Client: The target is a thioredoxin family protein from Actinomycetota: MDITILHVPDCPNLDVARVRVREALDGLDLTASVREIEVTSAAEAARLGMAGSPTVLVDGRDPFGGQTPSVACRLYRNGTSVDGAPSVAALVEVLAS

The starting minibinder is: NNNAIRYSRSQLKVMIREIAKGEDKERVERIKKLVKKALLSYDDPREATEFFMSFVDIALEDLNGRIPRDLSEFILELSRIAEAKAQ

Here is the predicted structure of the unmutated complex.
Amino acid sequence: MDITILHVPDCPNLDVARVRVREALDGLDLTASVREIEVTSAAEAARLGMAGSPTVLVDGRDPFGGQTPSVACRLYRNGTSVDGAPSVAALVEVLAS
Amino acid sequence: NNNAIRYSRSQLKVMIREIAKGEDKERVERIKKLVKKALLSYDDPREATEFFMSFVDIALEDLNGRIPRDLSEFILELSRIAEAKAQ
């Protein structure tokens, strides 16, 4: 299993995304290759599949349904709240499936 | 709550567009203060949450999901305020 975190330079939500991916993997007792790729242009976002920063790819696919490539911040809706990274619960769900 | 500060959908669209453009920093900061004041004006946490989610839904619809960094950080700030009111 390969996990890639795509992010823009100085993304304020990268650390949160990194920690949550680790927590989800630990909670599932999964071993995965996790890498972070810095994306600096719209063309690079399109080529790599970054639908806003951060985007989490699982085996090259975006499990959270990102469609439009973007170098803007990505918002993740969790019920009645909004976050800058996927929740641990959401990550557990997509990694266990 | 009759004392809550309420904005129409078209007023919120104008505010969102001004923050997203970011061309007039003083106007953007005044608009952000007005939005926060409105969010804080709701005594009922459910109404505050509804206001917050309307702001987010309008932003995503009006900007086709392309939220500039300053606006996204402001939305995250509003989310924390709405969560604190609900506790």
């Amino acid at each position: 299993m390969d996990i890639t975190i795509l992010h823009v330079p100085d993304c304020p939500n990268l650390d949160v995304a990194r920690v949550r991916v680790r927590e989800a993997l630990d909670g599932l007792d999964l071993t995965a290759s996790v890498r972070e790729i810095e994306v600096t242009s719209a063309a690079e976002a399109a080529r790599l599949g970054m639908a806003g920063s951060p985007t989490v790819l699982v085996d090259g696919r975006d499990p959270f349904g990102g469609q439009t490539p973007s170098v803007a911040c990505r918002l993740y809706r969790n019920g009645t709240s909004v976050d800058g990274a996927p929740s641990v619960a959401a990550l557990v769900e997509v990694l266990a499936s | 709550n009759n004392n809550a500060i309420r904005y129409s959908r078209s007023q919120l669209k104008v505010m969102i567009r001004e923050i997203a453009k970011g061309e007039d920093k003083e106007r953007v900061e005044r608009i952000k203060k007005l939005v926060k004041k409105a969010l804080l004006s709701y005594d009922d946490p459910r109404e505050a949450t509804e206001f917050f989610m309307s702001f987010v839904d309008i932003a995503l619809e009006d900007l086709n999901g392309r939220i500039p960094r300053d606006l996204s950080e402001f939305i995250l700030e509003l989310s924390r305020i709405a969560e604190a009111k609900a506790q």

Consultant: Every structure and binding outcome here is a computed prediction, with nothing measured in an assay.

Client: In the first trial, is the binder swap V56M a gain or a loss for binding?

Consultant: A predicted loss. V56, on helix 3, rests against target V82, and with methionine there is no reliable binding pose. The longer side chain may not fit.

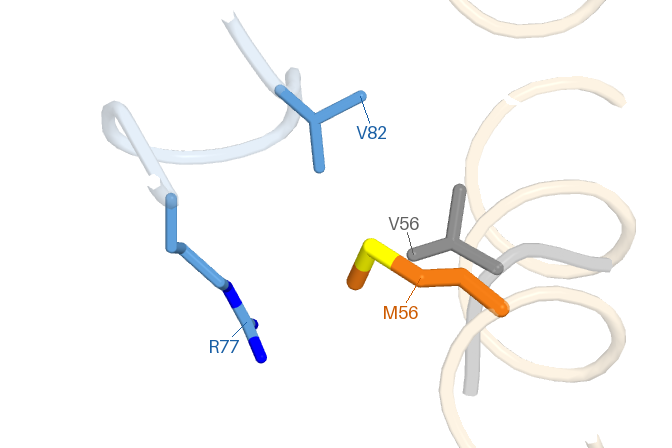
V56M is shown near target R77 and V82, with the old side chain gray, the new one orange and target residues blue. The close-ups each come from a single predicted structure, whose polar contacts are dashed; the discussion ignores those that don't recur across predictions.

Client: Does R66Q/E73M help or hurt?

Consultant: It helps in the prediction, and becomes the incumbent, the design that later swaps build on. Loop residue 66 trades a graze of target T68 for a hydrogen bond to target S70. On helix 4, M73 settles against the nonpolar ring of target P12, which glutamate hardly reached. Binder L76 loses contact with target L75. This trial alone cannot divide the credit.

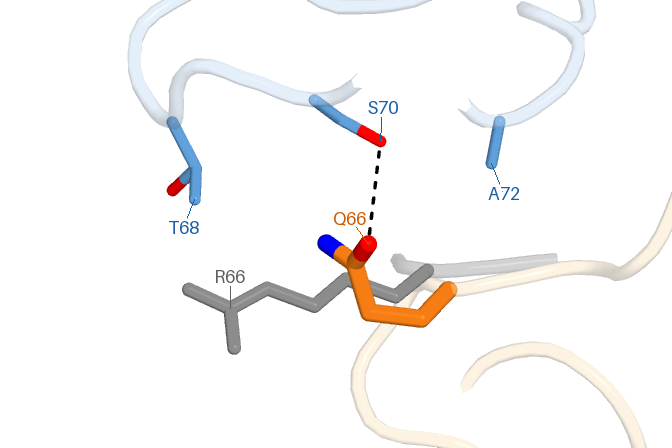
R66Q is shown with target T68, S70 and A72.

Client: If we make Q66R, do we lose affinity?

Consultant: Yes, predicted affinity falls. Arginine only skims target T68, P69 and S70, without the hydrogen bond, and binder S79 fits less closely against target V82. Since M73 stays, glutamine matters in its own right.

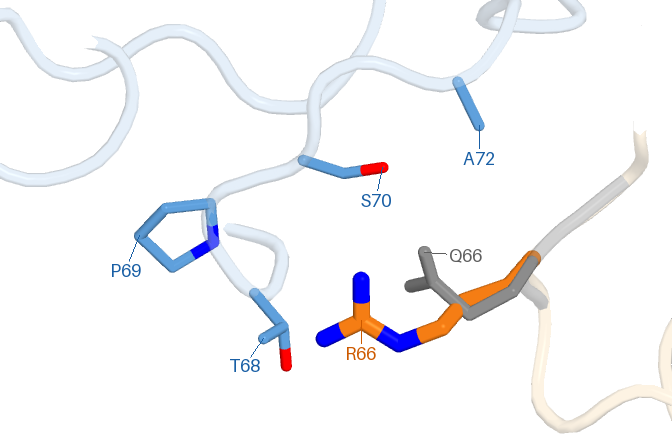
Q66R is shown with target T68, P69, S70 and A72.

Client: Is Q66T/R80V a gain or a loss, in your view?

Consultant: A large predicted loss, with no dependable pose. Threonine may be too short to reach target S70, while R80, on helix 4, only brushed target V82 and D83. Either swap could be responsible.

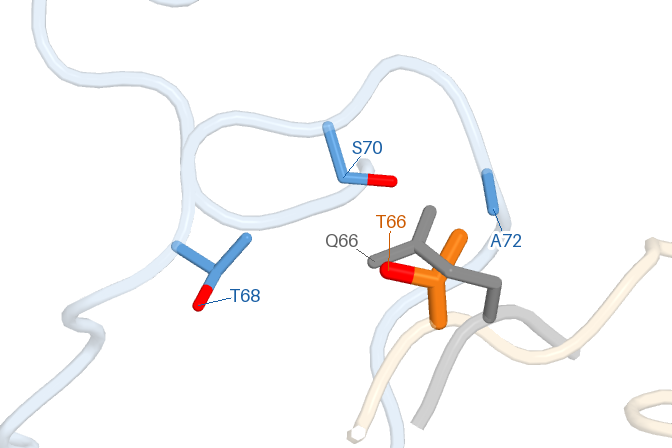
Q66T is shown with target T68, S70 and A72.

Client: Does D57R/R80A help or hurt?

Consultant: It hurts badly in the model, leaving the binder's placement uncertain. D57, on helix 3, forms a salt bridge with target R77, so arginine there probably turns attraction into repulsion. R80A may contribute too.

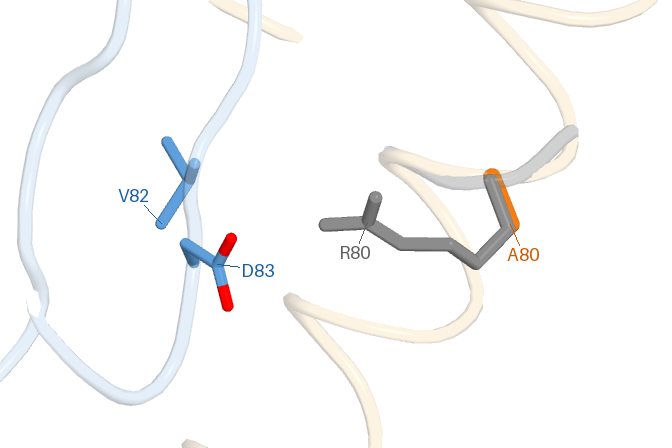
R80A is shown with target V82 and D83.

Client: If we make I67Y, do we lose affinity?

Consultant: Yes, modelled affinity falls. Loop residue I67 lightly touches target A72, C73 and L75. Tyrosine leans on target L75, and binder L76 regains its contact there, so the contacts don't explain the loss.

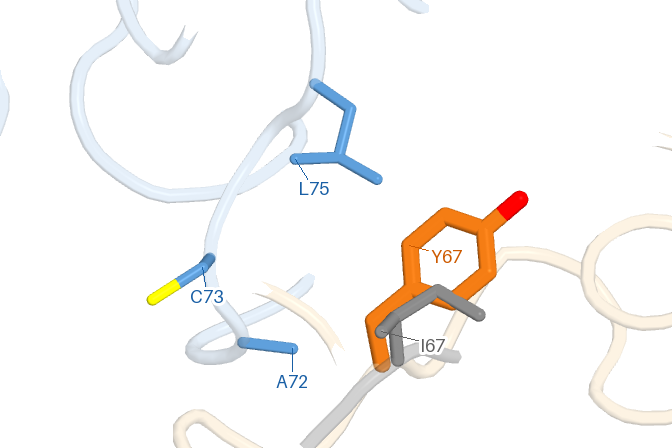
I67Y is shown with target A72, C73 and L75.

Client: Would you call R69H a gain or a loss?

Consultant: A computed loss. R69, on helix 4, hydrogen-bonds to the backbone of target P9 and D10 and lies against target P12 and C73. Histidine merely grazes target A72 and C73, probably lacking the reach.

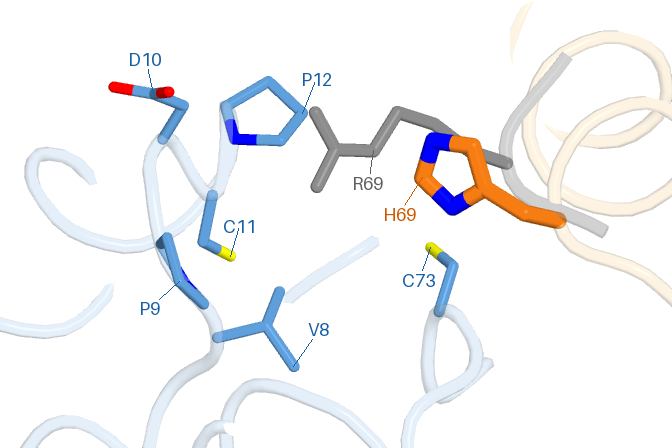
R69H is shown with target V8 through P12 and C73.

Client: Does R69Y help or hurt?

Consultant: It hurts predicted binding. Tyrosine still covers target P12 and C73, and binder L76 meets target L75, but the backbone hydrogen bonds vanish. Bulk apparently cannot replace arginine's hydrogen-donating tip.

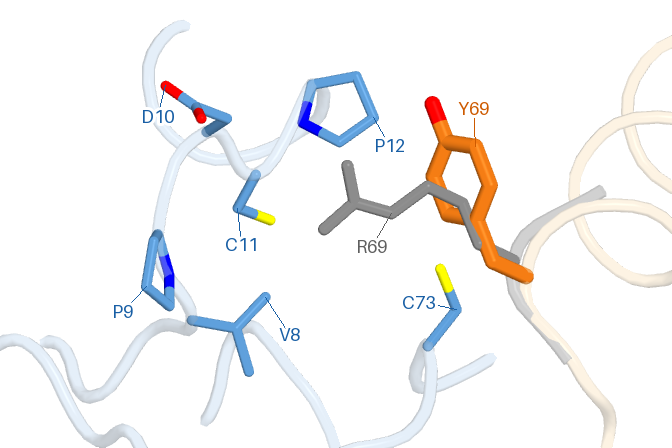
R69Y is shown with target V8 through P12 and C73.

Client: If we make T49Y, do we lose affinity?

Consultant: Yes, expected affinity falls sharply, and no trustworthy pose emerges. T49, on helix 3, sits against target T80, where an aromatic ring may be too big.

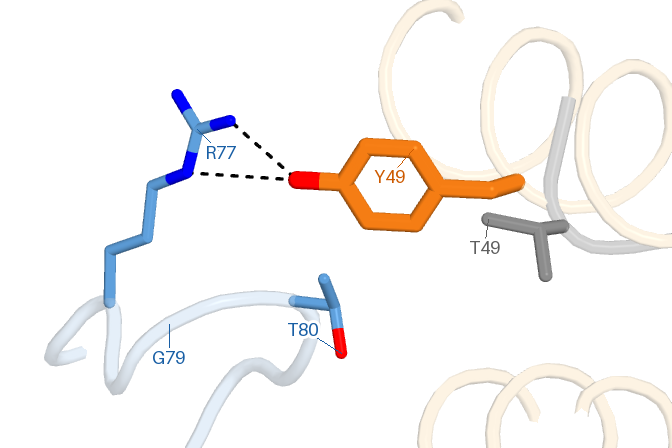
T49Y is shown with target R77, G79 and T80.

Client: Is L60E a gain or a loss for binding?

Consultant: A predicted gain, and it joins the incumbent. L60, on helix 3, had no consistent target contact, whereas glutamate forms a salt bridge with target R77. That arginine's broad, positively charged end can evidently pair with both binder D57 and E60.

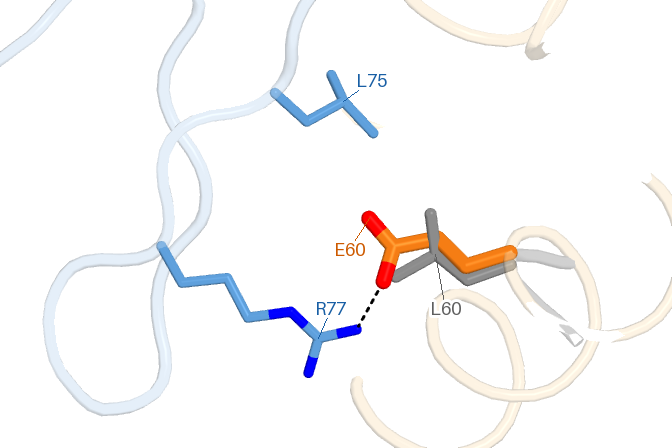
L60E is shown with target L75 and R77.

Client: Does S79R help or hurt?

Consultant: It hurts greatly in the prediction, with no credible pose. S79, on helix 4, nestles against target V82 and hydrogen-bonds to its backbone. Such a close approach probably leaves no room for arginine.

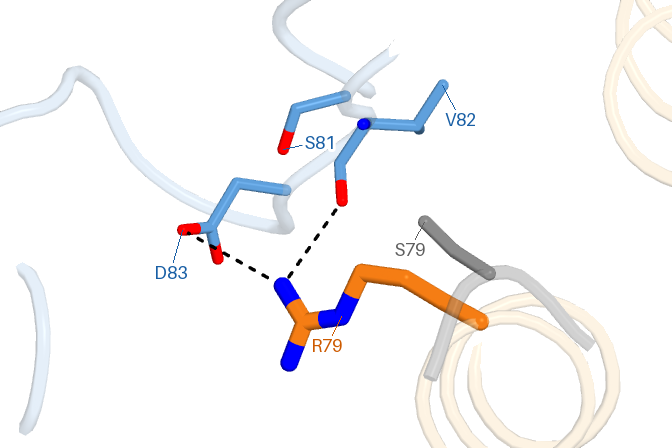
S79R is shown with target S81, V82 and D83.

Client: If we make Q66R with E60 now present, do we lose affinity?

Consultant: Yes, computed affinity falls again. The hydrogen bond to target S70 gives way to faint contact with target T68 and P69, suggesting that the neutral amide suits this loop better.

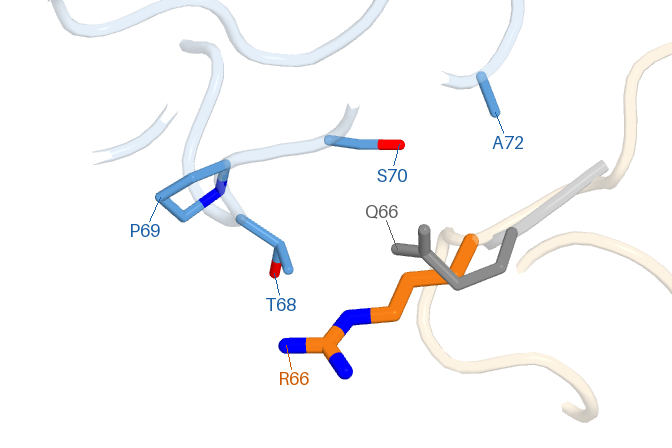
Q66R is shown with target T68, P69, S70 and A72.

Client: Is I67G/E83Q a gain or a loss?

Consultant: A modelled loss. Glycine only brushes target A72 and may loosen the binder's loop. On helix 4, Q83 stays against target S81 but loses glutamate's hydrogen bond to it. Binder S72 and L76 gain contact with target L75, yet that doesn't compensate. Neither swap can be blamed alone.

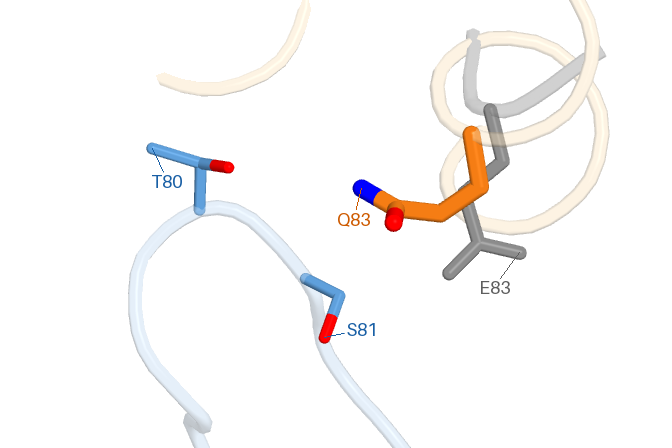
E83Q is shown with target T80 and S81.

Client: Does D57E help or hurt?

Consultant: It hurts, by the prediction. The charge is unchanged, but E57 loses the salt bridge to target R77 and finds no lasting partner, although binder L76 picks up target L75. The extra carbon probably misplaces the carboxylate.

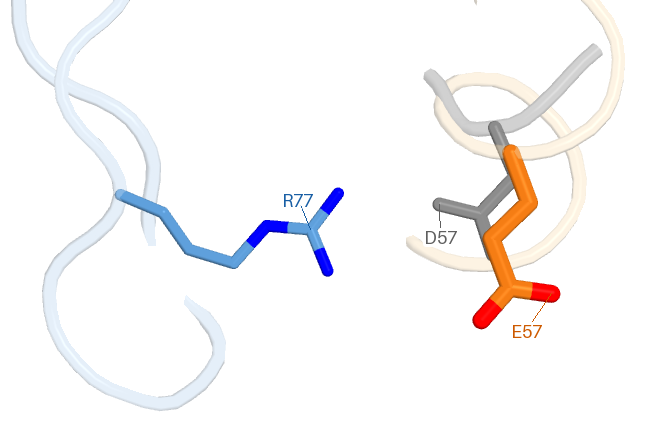
D57E is shown with target R77.

Client: If we make E60A/I75Y, do we lose affinity?

Consultant: Yes, predicted affinity drops steeply, and the pose becomes unreliable. Alanine cannot form the salt bridge to target R77. Tyrosine may also crowd the spot where binder I75, on helix 4, meets target L75 and V82. Their separate effects are unknown.

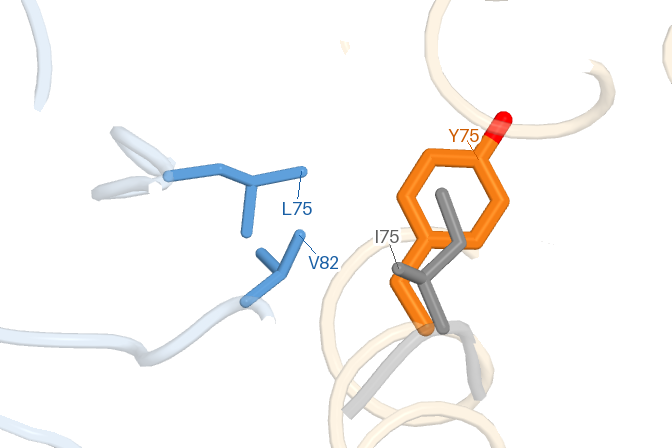
I75Y is shown with target L75 and V82.

Client: Is S79M a gain or a loss, in your view?

Consultant: A large computed loss. Methionine shifts to target S81, giving up target V82 and its backbone hydrogen bond. Binder I75 also leaves target V82, and binder E83 leaves target S81, though binder L76 gains target L75. The bigger side chain may push this end of the helix away.

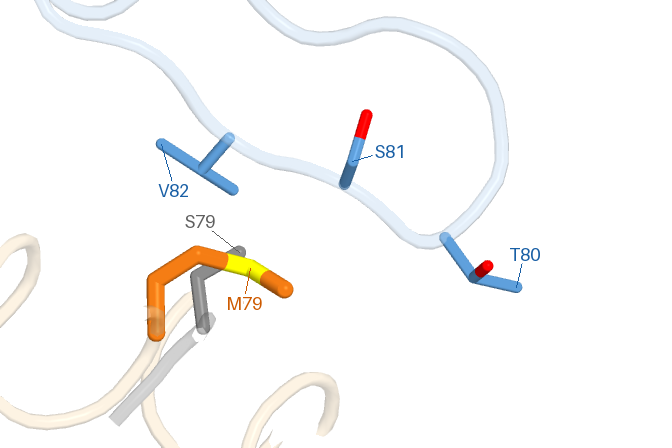
S79M is shown with target T80, S81 and V82.

Client: Does M53F/S72W help or hurt?

Consultant: It hurts severely in the model, with no convincing pose. M53, on helix 3, lies along target R77 and T80, and S72, on helix 4, abuts target C73. Rigid rings could crowd either site, or both.

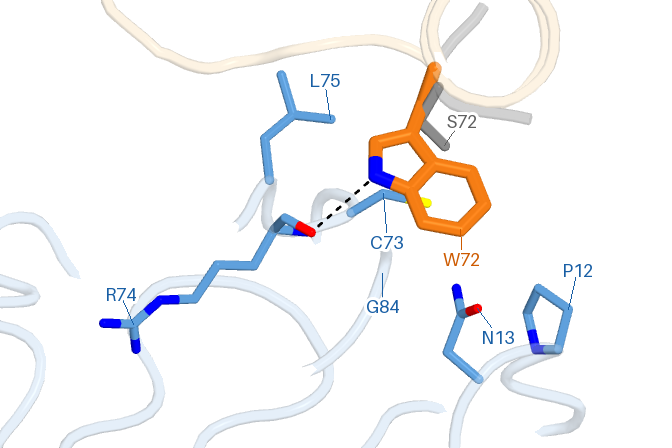
S72W is shown with target P12, N13, C73, R74, L75 and G84.

Client: If we make S79N, do we lose affinity?

Consultant: Yes, expected affinity falls, though less than with arginine or methionine. Asparagine keeps the backbone hydrogen bond to target V82 and also touches target S81, while binder L76 gains target L75. But binder I75 again loses target V82, and binder E83 loses target S81. Even modest extra bulk seems to disturb the neighbours.

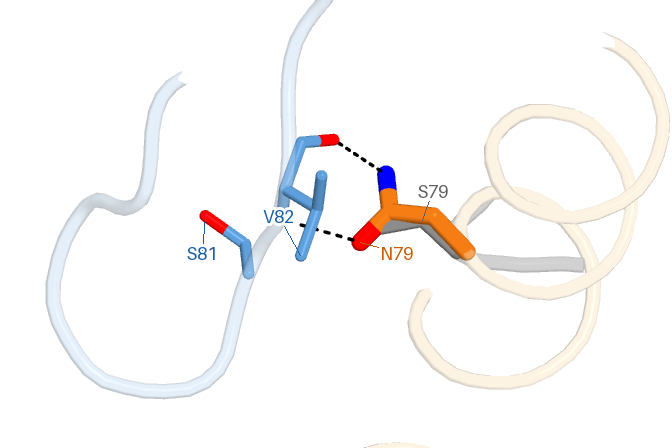
S79N is shown with target S81 and V82.

Client: Is I67Y on the current incumbent a gain or a loss?

Consultant: A predicted gain, and it is kept. Y67 rests on target L75, and its backbone now hydrogen-bonds to that of target C73. Binder L76 regains target L75, while Q66 stays against target S70 without its hydrogen bond. The same swap lost before L60E, the only other difference, so E60 may help seat the loop, though the contacts don't show how.

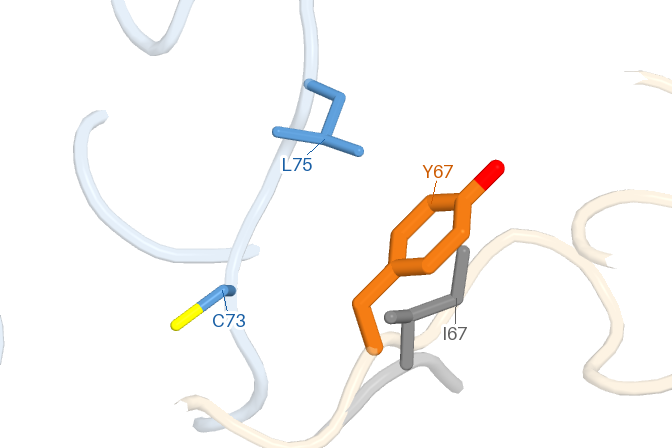
I67Y is shown with target C73 and L75.

Client: Which design is best overall?

Consultant: The one carrying L60E/R66Q/I67Y/E73M, which is predicted to bind far better than the start, with a confidently modelled interface: NNNAIRYSRSQLKVMIREIAKGEDKERVERIKKLVKKALLSYDDPREATEFFMSFVDIAEEDLNGQYPRDLSMFILELSRIAEAKAQ

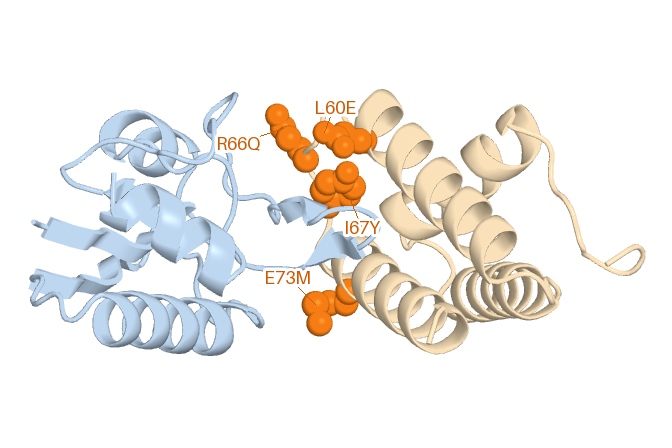
The whole final complex is shown with the target pale blue, the binder pale orange and side chains that differ from the start as orange spheres.

Client: What does this target want from a binder?

Consultant: The predictions favor a nonpolar centre, with binder F52, V56, I75 and L76 around target V82, and binder Y67, I75 and L76 on target L75. Beside it, they favor acids facing target R77: aspartate specifically at binder position 57, and glutamate at 60.

They also favor hydrogen bonds to the target's backbone, from a long arginine at 69, a small serine at 79 and the main chain at 67, where tyrosine helped only with E60 present. Glutamine is preferred to arginine at 66. Binder M73 on target P12 and binder E83 on target S81 belong to the best design, though neither was tested alone.

They disfavor added bulk at binder positions 49, 56 and especially 79. Aromatic rings at 53, 72 and 75, positive charge at 57 and replacing R80 also look risky, but that evidence comes only from paired swaps.